The chemical problem at this site was its mixed character. It presented exposed strands whose backbone needed hydrogen-bond partners, aromatic and aliphatic side chains that needed covering, and lysines and aspartates close by. The target was a peptidase A2 domain-containing protein (possibly just one domain of it) from an unclassified Candidatus Altiarchaeales organism, and the binder was a 120-residue nanobody. All structures and outcomes below came from computer models, and none was tested in the lab.

Target sequence: MSEAKMEFDYIDNVPIIRATVTNKDKEMSIYFFVDSGADITMIPISAAKRLGFTKWDNKLLFAEGVGGGKIPYFIRKVNISVGNKKFESEIACALSDDVPFLFGRKSFNGTICFNEKRKKIIFNE

Starting nanobody: EVQLVESGGGLVQAGGSLRLSCAASGFTISTGNTTWYRQAPGKEREWVAAILSDGSTVYADSVKGRFTISRDNSKNTVYLQMNSLKPEDTAVYYCNVQKYYSGTDYTEYWGQGTQVTVSS

Structure prediction before any mutation:
Amino acid sequence: MSEAKMEFDYIDNVPIIRATVTNKDKEMSIYFFVDSGADITMIPISAAKRLGFTKWDNKLLFAEGVGGGKIPYFIRKVNISVGNKKFESEIACALSDDVPFLFGRKSFNGTICFNEKRKKIIFNE
Amino acid sequence: EVQLVESGGGLVQAGGSLRLSCAASGFTISTGNTTWYRQAPGKEREWVAAILSDGSTVYADSVKGRFTISRDNSKNTVYLQMNSLKPEDTAVYYCNVQKYYSGTDYTEYWGQGTQVTVSS
Repeated sequence: MSEAKMEFDYIDNVPIIRATVTNKDKEMSIYFFVDSGADITMIPISAAKRLGFTKWDNKLLFAEGVGGGKIPYFIRKVNISVGNKKFESEIACALSDDVPFLFGRKSFNGTICFNEKRKKIIFNE
Repeated sequence: EVQLVESGGGLVQAGGSLRLSCAASGFTISTGNTTWYRQAPGKEREWVAAILSDGSTVYADSVKGRFTISRDNSKNTVYLQMNSLKPEDTAVYYCNVQKYYSGTDYTEYWGQGTQVTVSS
């Protein structure tokens, strides 16, 4: 069951992937750090606004940041394209720009492997 | 038994002030993140302000500079001081507390709401 796999080289020796994020007629090409410690994919508020998310009157949620700080965010649905795979995902739109672009575990329904010897990220359904 | 009870709502003229209270029983309010929401008739519920367990605060753009959220741990209570009130602030105000126990997993508590009516 390896015929649908996708491989990406690390960027600057870190597991960063390029993905296209789409909401309706808005899209962005984003470099995400692939973070196995992150439940949900996260983007800063400026990126969320560029994707057309300008209203923050839904449920406010909180994530634990590095150093123990809390990061307030809202969940929004987007389409994500990575290589030849396109899928719908819920993502965290943080209320600040003091957050990185993180690709979290819940965004991909499959296996993500980190090959440190080859410096590659492997997505396999 | 966990309860959140809002109080302090009422009728006030535009430009006036009110202080809402969210009193917690059955748990320590500072262990969670407390968010005030409001819902006007015919509109979706929207967030207003939050105070996190670490004491940091965040405000919706529509209330920045007019509302202040604070916490008194000795009274196990979160407050929303609302100044310079406008008719657009008329809504039922709800207190929400989220206690996180891992990653994105949390327990959530809601109060019953308190009515705020701002007359022109």

Numbering runs sequentially along each chain and follows no antibody scheme. In the starting model, the nanobody's framework and all three CDRs gathered around the target's Lys59 to Phe62 stretch, with further contacts near Asp39 and Lys70. Each variant was compared with the parent sequence, meaning the best design up to that point.

## Variant 1: Y106L

In simulations of the complex, Y106L was predicted to bind less favorably than the parent sequence. The binder's Tyr106, in CDR3, had hydrogen-bonded to the target's Lys59 and rested against Leu61. Leucine has no hydroxyl to offer the lysine, and it only grazed Leu61. The binder's Thr104 also lost its backbone hydrogen bond to target Asp39, so the effect seemed to spread along the loop.

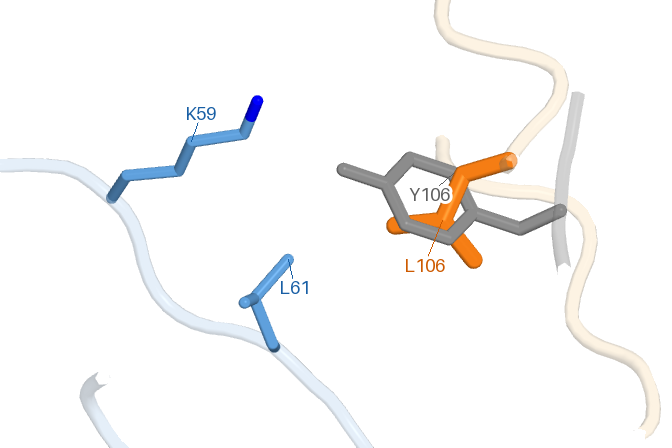
Y106L beside target Lys59 and Leu61, with the old side chain in gray, the new one in orange and target residues in blue. Only one of the repeated predictions is pictured each time, with dashes for its possible hydrogen bonds; a bond that most other predictions lack is treated as absent in the text.

## Variant 2: Q98V

The predicted interaction suffered badly with Q98V. The binder's Gln98, in CDR3, had hydrogen-bonded to the backbone of target Leu60 and lain against Phe62. With valine, the model found no reliable placement for the binder. A short hydrocarbon side chain cannot satisfy a strand's backbone, which was a plausible cause.

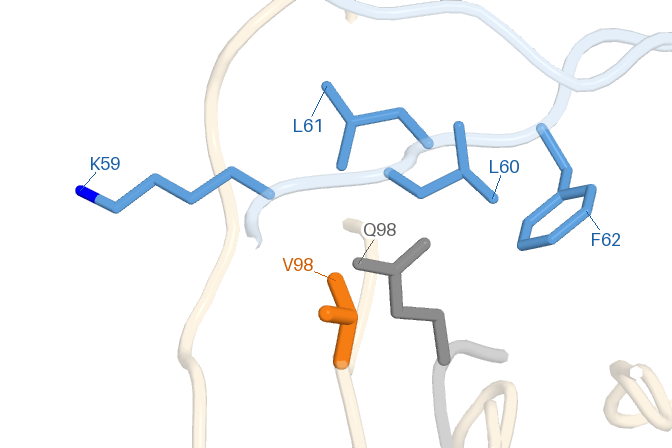
Q98V with target Lys59, Leu60, Leu61 and Phe62.

## Variant 3: Y106I

Modelled binding dropped with Y106I. Like leucine, isoleucine made only glancing contact with target Leu61 and lost the hydrogen bond to Lys59. Hydrophobicity alone was apparently not enough here, although these variants did not separate the value of tyrosine's ring from that of its hydroxyl.

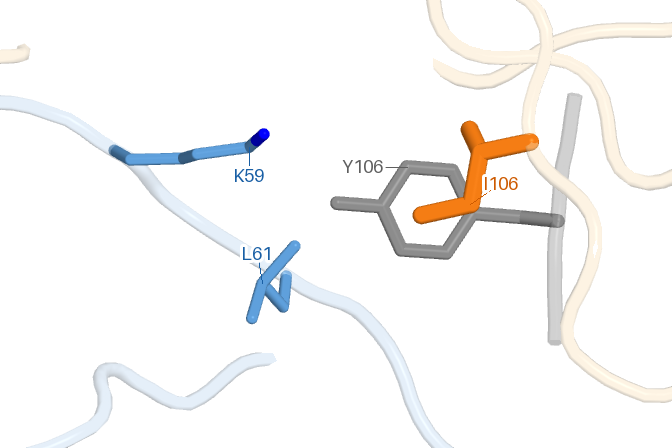
Y106I with target Lys59 and Leu61.

## Variant 4: L52Y

For L52Y, the computed result was a large loss relative to the parent sequence. The binder's Leu52, in CDR2, had sat against target Phe62 and Lys70. With tyrosine, no dependable binding arrangement emerged. The longer, rigid side chain may have been too much for that space, though there was no trustworthy structure to confirm it.

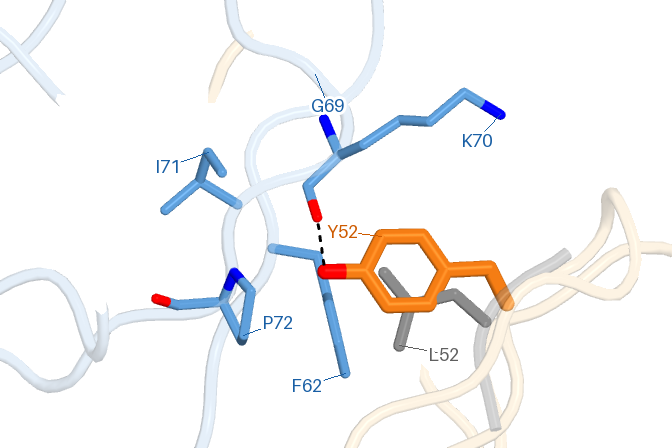
L52Y with target Phe62 and Gly69 through Pro72.

## Variant 5: E108Q

Carrying E108Q, the binder was predicted to engage the target less readily. Its CDR3 residue Glu108 had formed a salt bridge with target Lys59, whereas the neutral glutamine merely brushed Asn58.

The binder also shifted. Its Trp47 picked up target Pro72, Val58 met Phe62, and Gln98 bonded to the Asn58 backbone. In exchange, binder Asn33 left Phe62, and Tyr37 lost both Lys59 and its bond to the Leu60 backbone. Since glutamine is about the size of glutamate, the charge probably helped hold the original alignment.

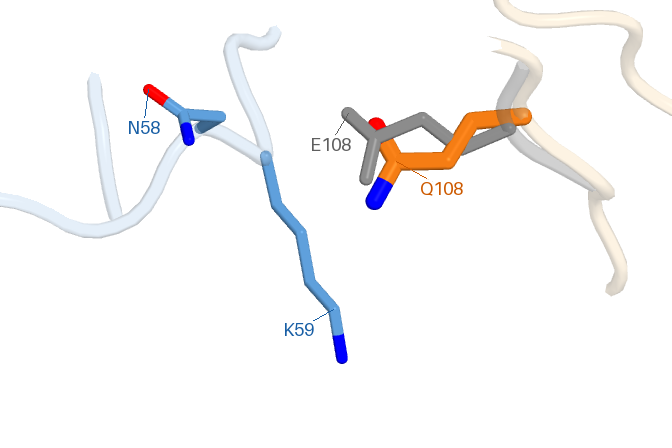
E108Q with target Asn58 and Lys59, the old binder laid onto the new pose.

## Variant 6: T104N

Predicted affinity was lower for T104N. The binder's Thr104, in CDR3, had nestled against target Asp39, bonded to it through both backbone and side chain, and also hydrogen-bonded to Lys106. With asparagine the binder moved, and this residue instead made a backbone bond to target Lys59. Both side chains are polar, so threonine's compact hydroxyl geometry likely mattered.

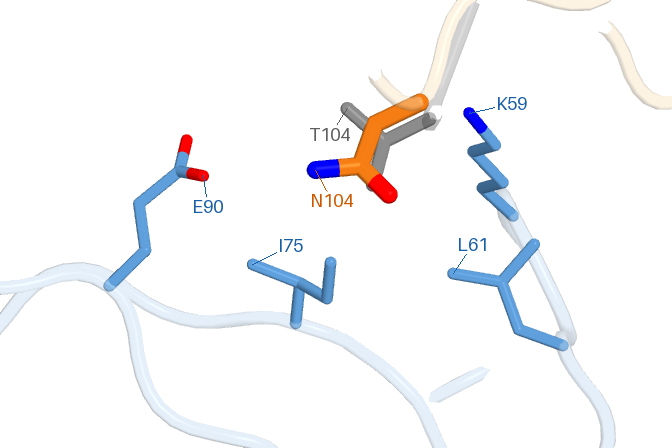
T104N with target Lys59, Leu61, Ile75 and Glu90, the old binder laid onto the new pose.

## Variant 7: L52G

The L52G variant was predicted to bind more favorably than the parent sequence. Glycine gave up leucine's contact with target Phe62 and hardly reached Lys70. However, the binder's nearby Asp54 now settled against target Gly69 and Lys70 and hydrogen-bonded to the Lys70 backbone.

Removing bulk, or freeing the backbone, probably let CDR2 approach the strand, a reading that also fitted the tyrosine result. L52G was carried forward into the parent sequence.

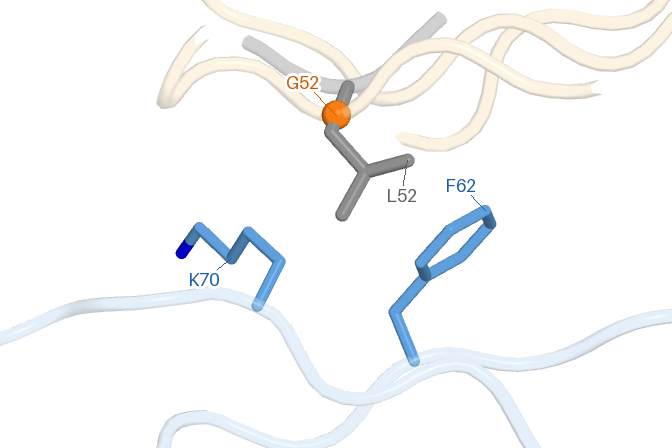
L52G with target Phe62 and Lys70.

## Variant 8: Y100F

Y100F sharply weakened the modelled interaction. The binder's Tyr100, in CDR3, had lain against target Phe62 and hydrogen-bonded to its backbone. Phenylalanine kept the ring but held no consistent contact with the target. Only the hydroxyl had been removed, which suggested that its bond was what kept the ring in place.

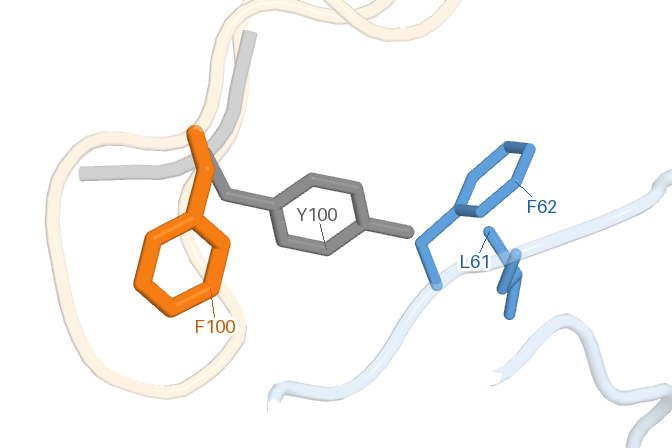
Y100F with target Leu61 and Phe62.

## Variant 9: G103Y

Given G103Y, predicted binding fell. The binder's Gly103, in CDR3, had only skimmed target Asp39, while tyrosine made real contact with Asp39 and Ala63. But binder Thr104 lost its backbone bond to Asp39, and framework Glu44 again lay near the like-charged target Asp57, as it had at the start. The added surface apparently did not pay for disturbing the loop.

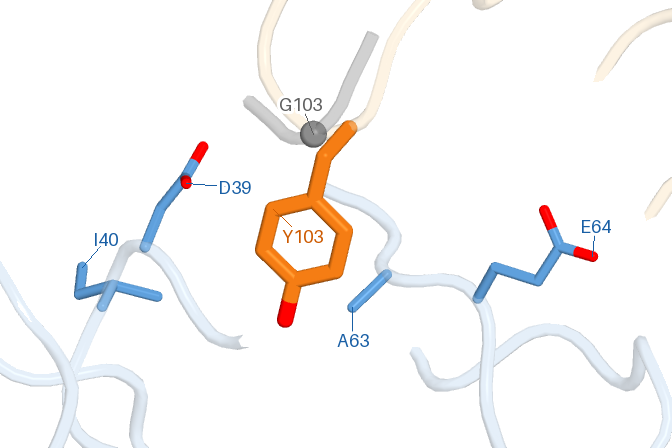
G103Y with target Asp39, Ile40, Ala63 and Glu64.

## Variant 10: Q98Y

Q98Y produced a heavy computed loss against the parent sequence, in which binder Gln98 still bonded to the target's Leu60 backbone. With tyrosine, the complex could not be modelled with confidence. Tyrosine can hydrogen-bond, but its hydroxyl sits at the end of a rigid ring and presumably could not take the amide's place.

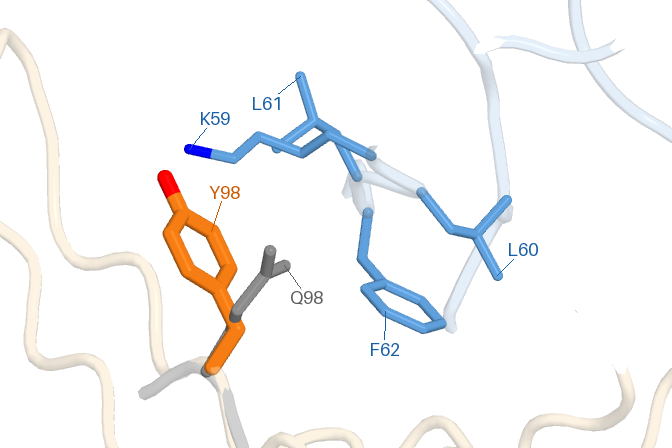
Q98Y with target Lys59 through Phe62, the variant laid onto the earlier design's pose.

## Variant 11: Q98A

With Q98A, the binder was expected to bind far less readily. Alanine could not make glutamine's bond to the target's Leu60 backbone, and again the binder's placement was uncertain. Because so small a residue fared poorly alongside valine and tyrosine, crowding could not be the whole story. The missing amide was the likeliest shared cause.

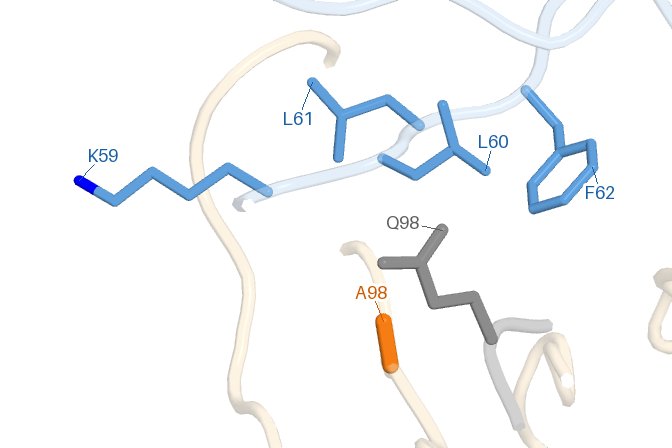
Q98A with target Lys59 through Phe62.

## Variant 12: N33G

Computed affinity was much lower for N33G. The binder's Asn33, in CDR1, had leaned on target Phe62, which glycine scarcely reached. Binder Glu44 gained a hydrogen bond to target Asn58, and Gln98 gained one to the Phe62 backbone.

Meanwhile, binder Trp47 lost target Phe74, Asp54 lost its bond to the Lys70 backbone, and Thr104 lost its bond to Lys106. A side chain at position 33 seemed to help seat the whole interface.

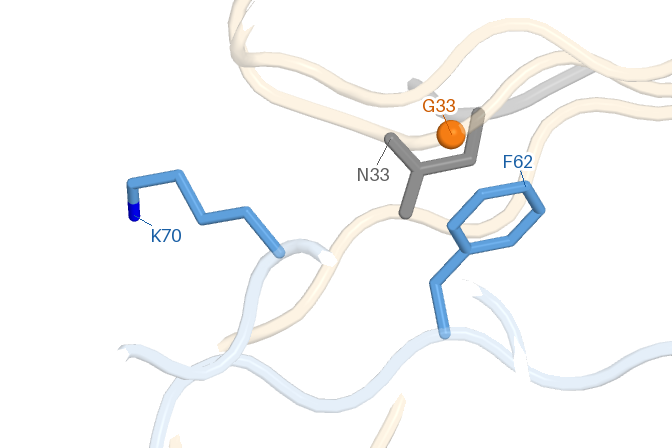
N33G with target Phe62 and Lys70.

## Variant 13: N33D

In the modelled complex, N33D was expected to bind more favorably than the parent sequence. Aspartate, nearly the same shape as asparagine, kept the contact with target Phe62 and added both contact and a salt bridge with Lys70. The gain most likely came from placing a negative charge beside that lysine without giving up the existing fit. N33D joined L52G in the parent sequence.

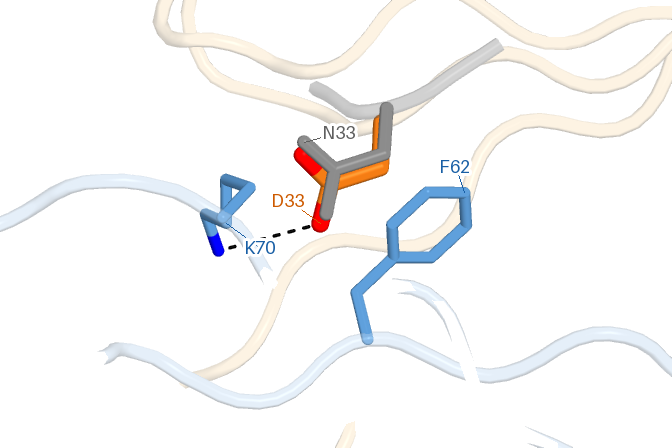
N33D with target Phe62 and Lys70.

## Variant 14: D54Q

The predicted interaction suffered with D54Q. The binder's Asp54, in CDR2, had fitted against target Gly69 and Lys70 and bonded to the Lys70 backbone. Glutamine lost those contacts and touched Gly68 instead. Its extra length may have overshot the backbone partner, and losing a negative charge near the lysine may have added to the cost.

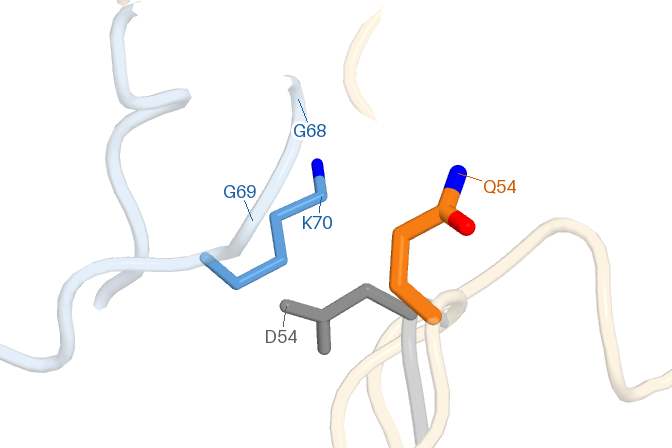
D54Q with target Gly68, Gly69 and Lys70.

## Variant 15: T35F

Modelled binding dropped steeply with T35F. The binder's Thr35, in CDR1, had made only light contact with target Leu60 and Phe62. Phenylalanine left the model unable to settle on a bound position. The threonine's sparse contacts did not explain so large a loss, but there may simply have been no room for a ring.

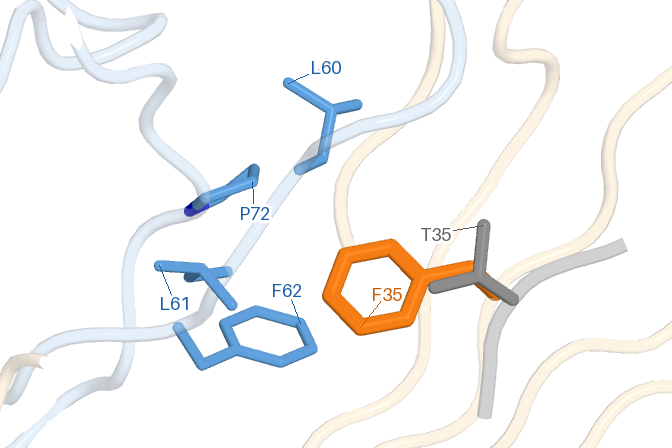
T35F with target Leu60, Leu61, Phe62 and Pro72.

## Variant 16: S53W

For S53W, the prediction was a large loss relative to the parent sequence. The binder's Ser53, in CDR2, had just grazed target Lys70. Tryptophan made fuller contact with that lysine, but binder Asp54 came away from target Gly69. The indole may have hindered the loop's close approach, although this modest change in contacts did not account for the size of the drop.

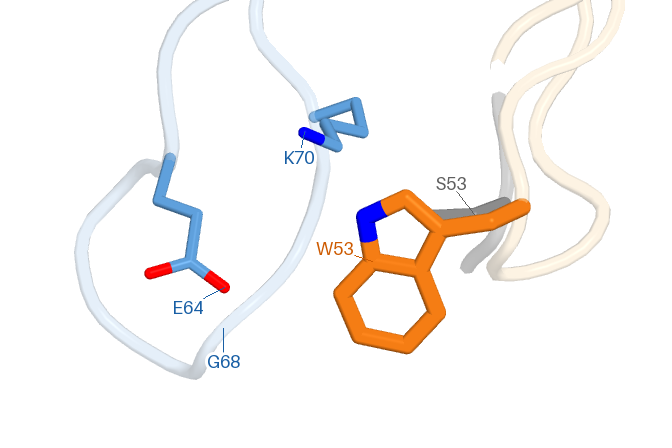
S53W with target Glu64, Gly68 and Lys70.

## The resulting design

The best design overall was N33D/L52G. It was predicted to bind far better than the starting nanobody, and its interface was modelled with confidence.

Final sequence: EVQLVESGGGLVQAGGSLRLSCAASGFTISTGDTTWYRQAPGKEREWVAAIGSDGSTVYADSVKGRFTISRDNSKNTVYLQMNSLKPEDTAVYYCNVQKYYSGTDYTEYWGQGTQVTVSS

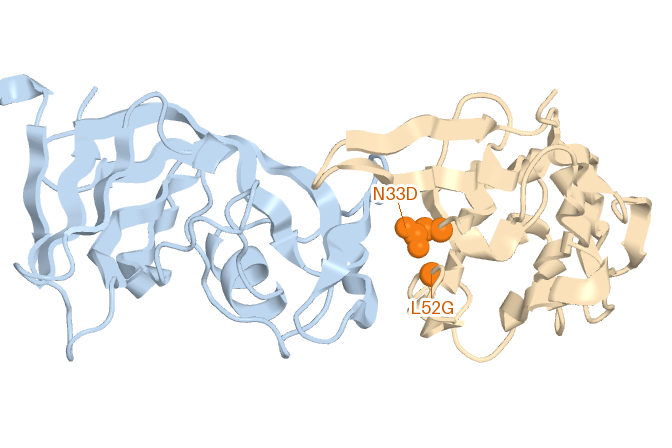
The whole final complex, with the target in pale blue, the binder in pale orange and the side chains changed by N33D/L52G as orange spheres.

## What this target wanted

Above all, the predictions favored precise hydrogen bonds to the target's exposed backbone. These came from the binder's Gln98 to Leu60, Tyr100 to Phe62, and Asp54 to Lys70. They also favored acidic side chains facing the target's lysines, with binder Asp33 at Lys70 and Glu108 at Lys59. In CDR3, they preferred threonine at 104 for target Asp39 and Lys106, and tyrosine at 106 against Leu61.

Other contacts persisted without being mutated, so their individual worth was unknown. Binder Trp47 covered target Leu60, Phe74 and Leu95 and bonded to the Trp56 backbone, while Tyr37 bonded to the Leu60 backbone. Binder Ala50 met target Phe62, and Val58 met Pro72.

The predictions favored keeping binder positions 35, 52, 53 and 103 small, since an aromatic ring at each lowered computed binding, even where it added contact. They argued equally against stripping the side chain from position 33, neutralizing Glu108, or trading a backbone-bonding polar group for a purely hydrophobic one.